# Supplementary Note: Sequential Substitutions in a Helical Minibinder Against a MalT-like TPR Domain Protein

The starting design was a 90-residue helical minibinder, modelled against the MalT-like TPR region domain-containing protein from Peronosporaceae. The target sequence used may represent a single domain of that protein. TPR repeats are pairs of packed helices that commonly serve as surfaces for binding other proteins.

Target sequence: MHVTTLGALALCHENLGQHEEAEKYFNDAIGAYNEHCDQAVDSGASMCQASDSDISLLADLNATAAMIHYHFAGNLLAQERWDDAKKVTEIALVLAENSRMPLNELEELQHCVHELWLEME

Starting design: SSSYEKKVKELMEKKEIDEEEFVELMKELMPELKRLKKKGKYKEVIVLIKAILRALKKYKKKAKKGGNEDAEDFVEDILNQLIDILEELA

A model of the two together, with the target as the first chain:
């Protein structure tokens, strides 16, 4: 909820052309994702202790985080921050590959990232 | 909620967005979002907002290319309403 709410706020501001405000919310969403990951490590390190629902929730969260990073890369590209945008796209692909994202959605994201890379040239 | 998500998706699958259909759907969706929020159905609110944002992005591009200032103002109005709803959830 909190990660997705912040990501939605970032997208609203990006659609308004408010790139700096959108960037703030993108960073807040990523921070919330990182906090969630830190809590998961602290509460359980062994796969034997993780429930199927916990594994599924983390994989769904990774799909959400992948899309947030992809959109943040678009925000950074709009601000002409090419190197930062590229780094963020690479994180998006890693997160998507470690998620339960369906293969067709992963392939669509890969295509979209490739199109962003072309814009950086 | 589920029916509205489907309606937004069907509208987006068209080659050209029917402006009247889009505006009418947005006018129906804003009260629905507020109703869902008051009932505490926050997951459904976020799902629907995400669908709306995809539709708004496409509609904004069309409005900008055509120089349709009224449509651009409508998009901004909807986006500000979505921000208000989201800030109350945060």
């Amino acid at each position: 909820m909190h990660v997705t709410t912040l990501g939605a706020l970032a997208l609203c501001h990006e659609n308004l052309g408010q790139h700096e405000e959108a960037e703030k919310y993108f960073n807040d969403a990523i921070g919330a994702y990182n906090e969630h990951c830190d809590q998961a490590v602290d509460s359980g390190a062994s796969m034997c202790q993780a429930s199927d629902s916990d594994i599924s929730l983390l994989a769904d969260l990774n799909a959400t985080a992948a899309m947030i990073h992809y959109h943040f890369a678009g925000n950074l590209l709009a601000q002409e921050r090419w190197d930062d945008a590229k780094k963020v796209t690479e994180i998006a692909l890693v997160l998507a590959e470690n998620s339960r994202m369906p293969l067709n959605e992963l392939e669509e994201l890969q295509h979209c990232v490739h199109e962003l890379w072309l814009e950086m040239e | 909620s589920s029916s509205y998500e489907k309606k937004v998706k069907e509208l987006m699958e068209k080659k050209e967005i029917d402006e009247e259909e889009f505006v009418e759907l947005m006018k129906e969706l804003m009260p629905e979002l507020k109703r869902l929020k008051k009932k505490g159905k926050y997951k459904e609110v976020i799902v629907l907002i995400k669908a709306i944002l995809r539709a708004l992005k496409k509609y904004k591009k069309k409005a900008k290319k055509g120089g349709n200032e009224d449509a651009e103002d409508f998009v901004e109005d909807i986006l500000n309403q979505l921000i208000d709803i989201l800030e109350e959830l945060a």

The starting design placed its third and fourth helices against the first part of the target, mostly a helix with the loop residue Met1 at its edge. On binder helix 3, Tyr42 lay against target Met1, Ile46 against Thr5, and Leu53 against Leu11 and Cys12, while the side chain of Lys60 hydrogen-bonded to the backbone of Asn15. On binder helix 4, Glu76 rested on target Leu16, Leu79 on Cys12, Asn15 and Leu16, Ile83 on Leu9, Cys12 and His13, and Leu86 on Ala8 and Leu9. The centre of the interface was therefore largely greasy, with polar groups toward one end.

Structures and outcomes alike are computed, not measured, and experiments could disagree with them. Whether any of these designs binds is unknown. Each candidate below was compared with the running best at that point.

## Candidate 1: L79Q + I83L + L89Q

This triple substitution on helix 4 was predicted to bind far worse, and the starting design stayed the running best. Leu79 had covered target Cys12, Asn15 and Leu16, Ile83 had covered Leu9, Cys12 and His13, and Leu89 had only grazed Thr5. The new complex was not modelled with confidence, so no replacement contacts can be read. Two greasy residues became polar, which probably suited the greasy surface poorly, but the three changes cannot be separated.

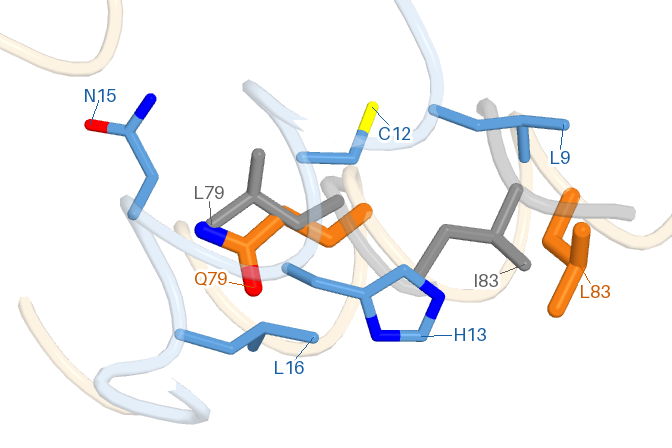
L79Q and I83L laid onto the earlier design's pose, with the old side chains in gray, the new ones in orange and target Leu9, Cys12, His13, Asn15 and Leu16 in blue. Each close-up shows one of several predicted models, with close polar atoms joined by dashes; the discussion ignores those that don't recur across predictions.

## Candidate 2: L86V

Shortening this helix 4 side chain was expected to hurt binding badly, and it was not carried forward. Leu86 had rested on target Ala8 and Leu9. Val86 kept both and also reached Thr5, while the neighbouring Glu87 gained Leu9 and Leu79 lost Cys12. The contact list alone does not account for so large a drop; one inference is that the smaller valine filled the space less completely.

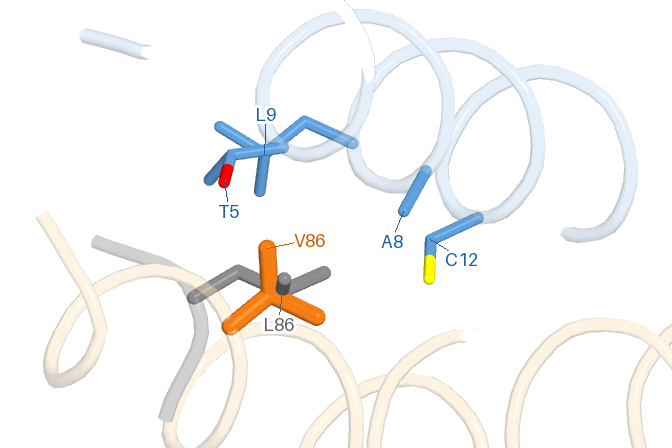
L86V beside target Thr5, Ala8, Leu9 and Cys12.

## Candidate 3: Y42I + K57H + I83L

Computed binding went down sharply, leaving the starting design in place. The substitutions were spread along the interface: Tyr42 had lain on target Met1, Lys57 had lightly touched Asn15, and Ile83 had covered Leu9, Cys12 and His13. The model gave no trustworthy arrangement for the new complex. Two of the swaps exchanged one greasy or aromatic residue for another greasy one, so polarity offers no simple explanation, and the blame cannot be assigned to any single position.

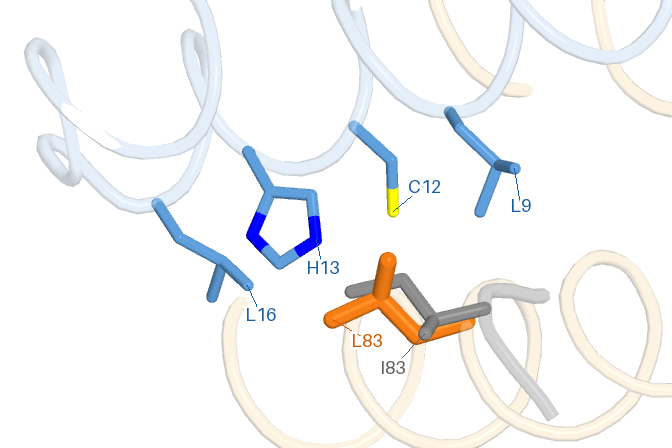
I83L beside target Leu9, Cys12, His13 and Leu16.

## Candidate 4: L53I

This single substitution on helix 3 outperformed the starting design in silico and became the running best. Leu53 had lain against target Leu11 and Cys12, and Ile53 lay against the same two residues. Leucine and isoleucine are equal in size and similarly greasy, so the contacts do not explain the gain. A better fit of the differently branched side chain is possible, but only an inference.

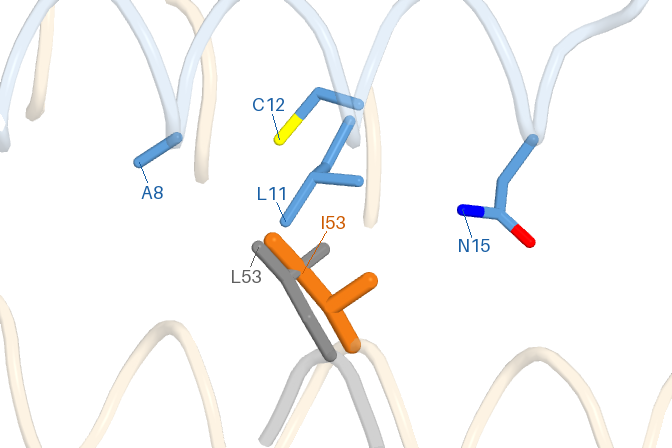
L53I beside target Ala8, Leu11, Cys12 and Asn15.

## Candidate 5: Y42V + I53S + L86K

With these three changes, the design was predicted to bind far worse than the running best, which still carried only L53I. Before the change, Tyr42 met target Met1, Ile53 met Leu11 and Cys12, and Leu86 met Ala8 and Leu9. Afterward the complex could not be placed reliably. Small, polar serine and charged lysine probably made poor partners for the greasy patch, though the combination hides how much each contributed.

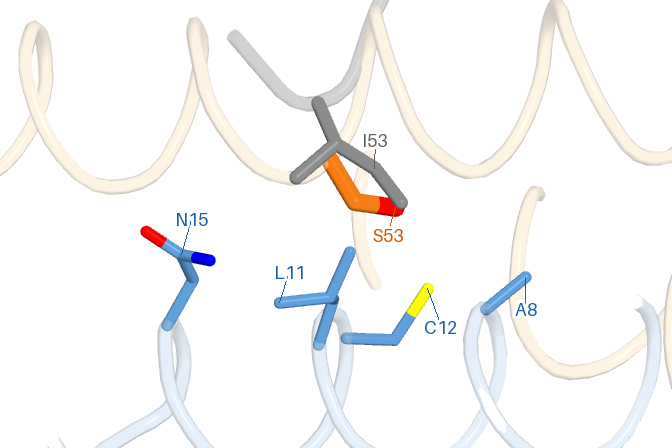
I53S laid onto the earlier design's pose, beside target Ala8, Leu11, Cys12 and Asn15.

## Candidate 6: K43E

Reversing the charge at this helix 3 position was predicted to weaken binding, and the running best was kept. Lys43 had made only marginal contact with target Met1, and Glu43 made no lasting contact with the target. So small a loss explains little, and the cause of the drop remains unclear.

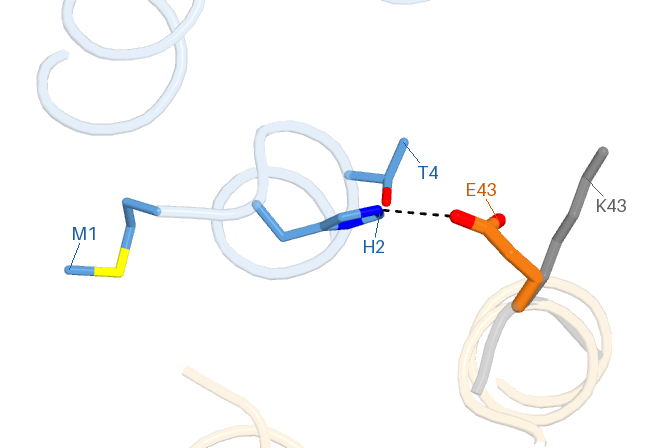
K43E near target Met1, His2 and Thr4.

## Candidate 7: I53V

Trimming position 53 to valine left computed binding essentially unchanged, so Ile53 was retained. Ile53 had touched target Leu11 and Cys12; Val53 kept Leu11 but no longer rested on Cys12. Valine is slightly smaller yet still greasy, which may be why the model tolerated it.

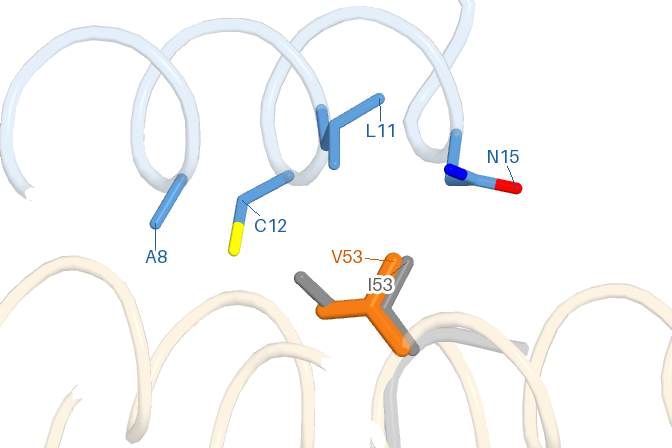
I53V beside target Ala8, Leu11, Cys12 and Asn15.

## Candidate 8: I83A + L86A + A90G

This candidate greatly underperformed the running best in silico and was set aside. Ile83 had covered target Leu9, Cys12 and His13, Leu86 had covered Ala8 and Leu9, and Ala90, in the loop at the binder's very end, had just reached Thr5. No dependable pose emerged for the variant. Cutting two large greasy side chains down to alanine likely removed much of the surface helix 4 offered, although the three effects were not isolated.

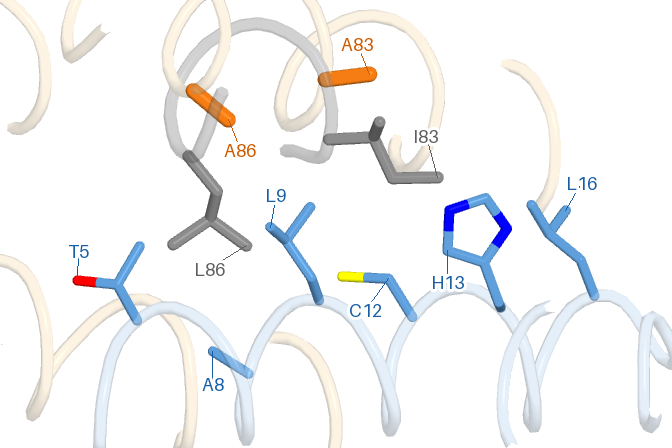
I83A and L86A laid onto the earlier design's pose, beside target Thr5, Ala8, Leu9, Cys12, His13 and Leu16.

## Candidate 9: Y42H

Replacing tyrosine with histidine on helix 3 was predicted to strengthen binding, and the substitution was carried forward with L53I. Tyr42 had lain against target Met1, whereas His42 held no lasting contact with the target. The gain therefore came despite a lost contact, and the interface gives no reason for it. It does suggest that the tyrosine's hold on Met1 was dispensable in the model.

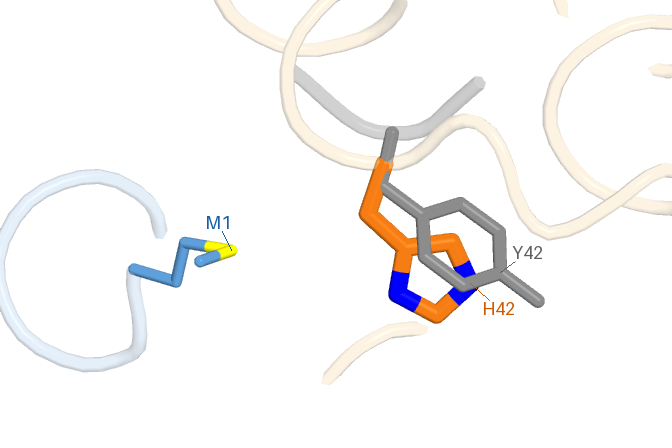
Y42H near target Met1.

## Candidate 10: L79V + L86W + A90D

Taken together, these changes near the end of the binder were expected to hurt binding severely, so the running best stood. Leu79 had rested on target Cys12, Asn15 and Leu16, Leu86 on Ala8 and Leu9, and Ala90 had brushed Thr5. The model was not confident of how the variant sat. Bulky tryptophan may have been too large for the space leucine occupied, but the smaller valine and the charged aspartate changed alongside it.

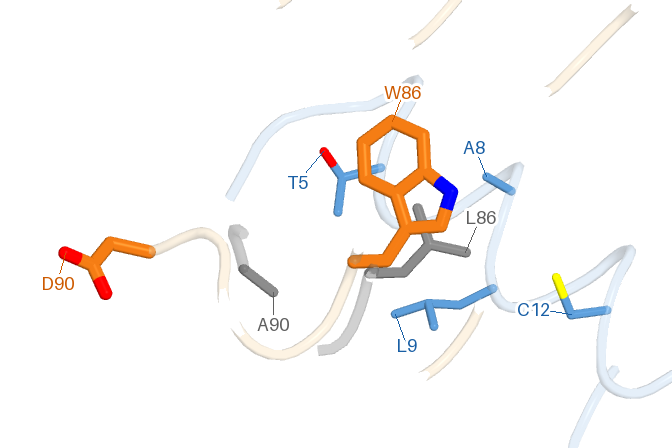
L86W and A90D beside target Thr5, Ala8, Leu9 and Cys12.

## Candidate 11: I46V + E76N + A90L

Computed binding went up with this combination, and all three substitutions joined the running best. On helix 3, Val46 kept the contacts of Ile46 with target Thr4 and Thr5. On helix 4, Asn76 still rested on Leu16, as Glu76 had, but without the negative charge. The clearest change was at the terminal loop, where Ala90 had scarcely met Thr5 and Leu90 now covered Thr5, Leu6 and Leu9. Elsewhere, Ile53 gained Ala8 and Lys57 gained Asn15. The added greasy surface at position 90 is a plausible contributor, but the three changes were never tested apart.

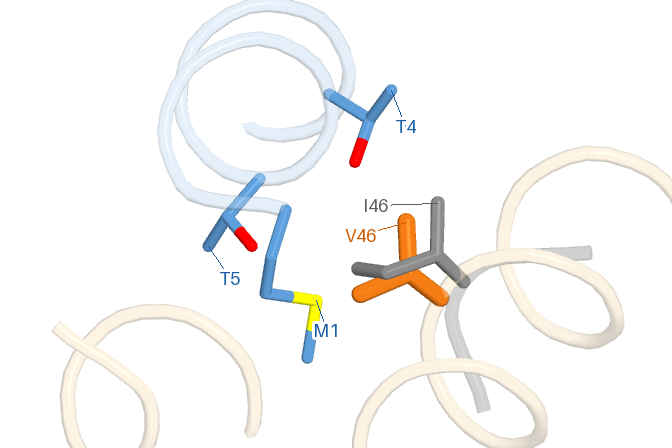
I46V beside target Met1, Thr4 and Thr5.

## Candidate 12: E28Q + K43E + E72V

The model saw no meaningful difference between this candidate and the running best, which was kept. Glu28 on helix 2, Lys43 on helix 3 and Glu72 on helix 4 had no lasting contact with the target, and neither did Gln28, Glu43 or Val72. Changes of charge away from the contact surface would be expected to matter little.

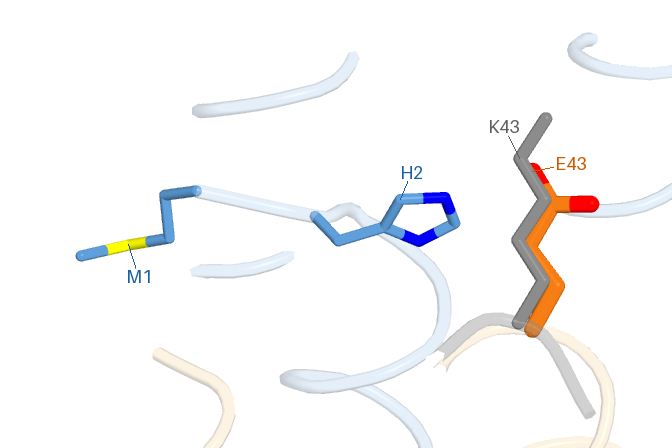
K43E near target Met1 and His2.

## Candidate 13: I53F + N80Y + L90V

This set was predicted to weaken binding greatly, and none of it was adopted. Phe53 still met target Ala8, Leu11 and Cys12, as Ile53 had. Tyr80 rested on Leu16, which Asn80 had merely grazed, and formed a hydrogen bond with Gln18. Val90, however, kept only Leu6, where Leu90 had also covered Thr5 and Leu9. The smaller side chain at 90 and the bulkier aromatic at 53 are both possible causes, and the data do not choose between them.

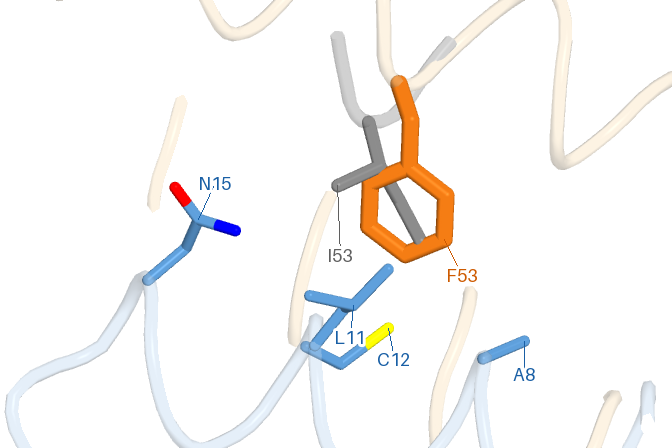
I53F beside target Ala8, Leu11, Cys12 and Asn15.

## Candidate 14: I83M + L89K + L90I

Computed binding fell steeply for this trio, and the running best was unchanged. The binder also settled in a different pose. Ile83 had covered target Leu9, Cys12 and His13, while Met83 lay on Thr4, Gly7, Ala8 and Leu11. Leu89 had touched Thr5 lightly and Leu90 had covered Thr5, Leu6 and Leu9; Lys89 and Ile90 had no lasting target contact. Because the whole binder moved, the loss cannot be traced to one side chain.

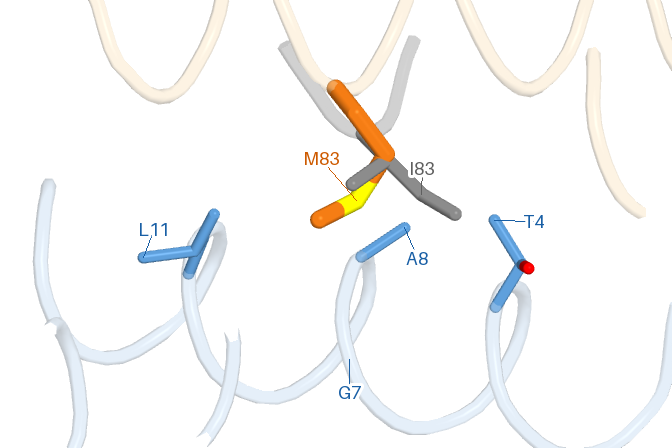
I83M in the new pose, with the old binder laid onto it, beside target Thr4, Gly7, Ala8 and Leu11.

## Candidate 15: K43E

On this later background, the charge reversal on helix 3 had no appreciable predicted effect, and Lys43 stayed. Lys43 had no lasting contact with the target, and Glu43 only skimmed Met1. The same substitution had looked harmful before Y42H and the changes at 46, 76 and 90 were in place, so its predicted effect appears to depend on its surroundings.

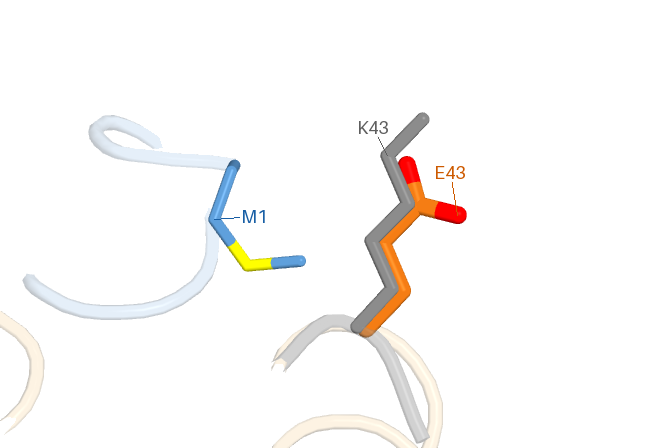
K43E near target Met1.

## Candidate 16: E28Q + K62Q + G66E

Predicted binding held level with these three substitutions, and they were not carried forward. Position 28 lies on helix 2, and 62 and 66 on helix 3. None had a lasting target contact before or after the change, which fits the flat result.

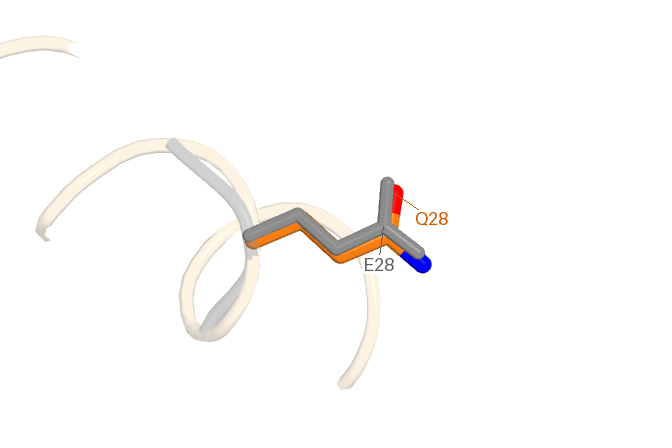
E28Q, at a position with no target residue close enough to be drawn.

## Candidate 17: K43W

Placing a large aromatic at position 43 neither helped nor hurt in the model, so lysine was retained. Trp43 lay against target Met1, which Lys43 had not steadily touched. Lys50 also gained Thr4, but Val46 lost Thr5. The gains and the loss may have offset one another.

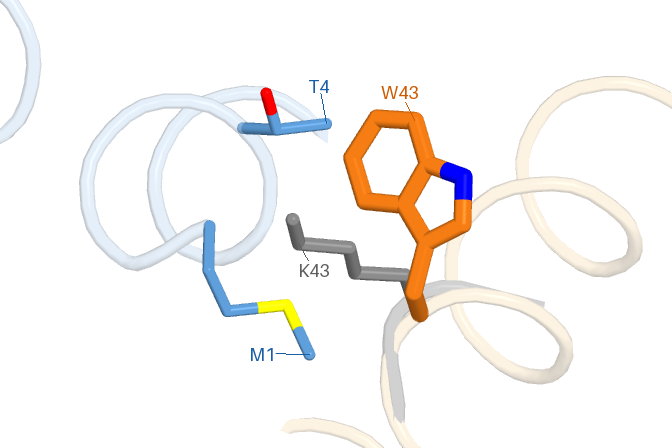
K43W beside target Met1 and Thr4.

## Candidate 18: K62Q

Removing this positive charge from helix 3 was predicted to make no real difference, and Lys62 remained. Neither Lys62 nor Gln62 had a lasting contact with the target, so little effect would be expected.

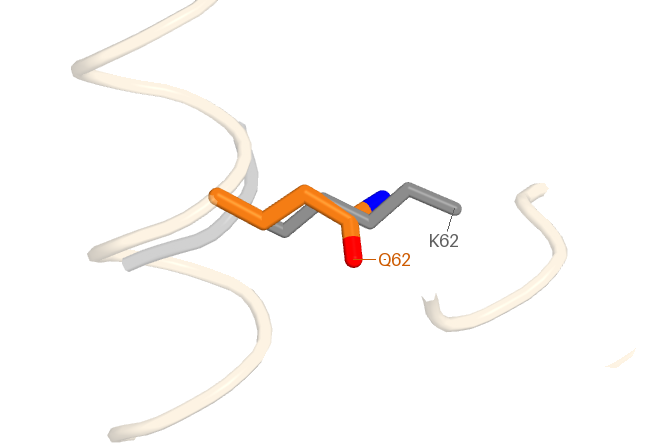
K62Q, at a position with no target residue close enough to be drawn.

## The final design

The overall best was candidate 11, which combined Y42H, I46V, L53I, E76N and A90L and was predicted to bind far better than the starting design.

Final design: SSSYEKKVKELMEKKEIDEEEFVELMKELMPELKRLKKKGKHKEVVVLIKAIIRALKKYKKKAKKGGNEDAEDFVNDILNQLIDILEELL

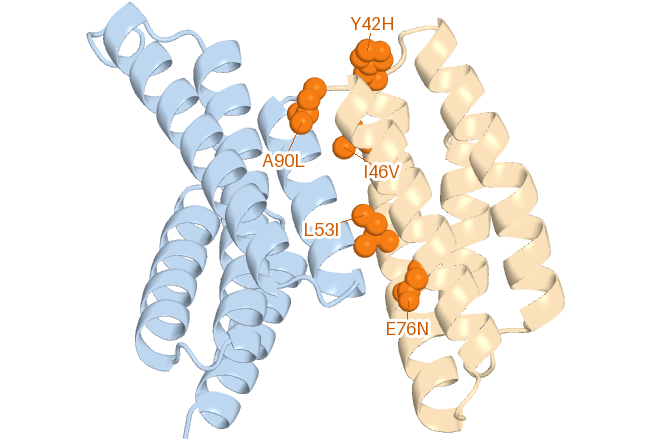
The whole final complex, with the target in pale blue, the binder in pale orange and the side chains that differ from the start as orange spheres.

## What this target wants from a binder

The predictions favor a greasy face built from two binder helices and the terminal loop, set against the target helix from Thr4 to Leu16. On helix 4, Leu86 covers target Thr5, Ala8 and Leu9, and it has the firmest support: valine alone was predicted to be much worse, and alanine, lysine and tryptophan all appeared in failing combinations. Leu79, against Cys12, Asn15 and Leu16, and Ile83, against Leu9, Cys12 and His13, also look worth keeping. No replacement at either position came through well, though all were tested alongside other changes.

On helix 3, position 53 favors a mid-sized greasy side chain facing Leu11 and Cys12. Isoleucine was predicted to beat leucine, and valine matched isoleucine; serine and phenylalanine appeared only in losing combinations. Valine at 46, beside Thr4 and Thr5, and asparagine at 76, beside Leu16, are compatible with the best prediction, but their separate effects are unknown. At position 90, leucine covers Thr5, Leu6 and Leu9 and arrived with a gain, whereas valine and isoleucine came with losses, again in combinations.

Polar groups have a place near Asn15, where the Lys60 side chain hydrogen-bonds to the target backbone and Lys57 lies close by, though Lys60 was never varied. Around Met1 the model asks for little: histidine at 42 was favored without a lasting contact, and position 43 became tolerant in the later background. Positions 28, 62, 66 and 72 face no target residue closely, and changes there brought no predicted benefit. The main things to avoid are shortening Leu86 and, more tentatively, putting polar, charged or much smaller side chains into the greasy centre.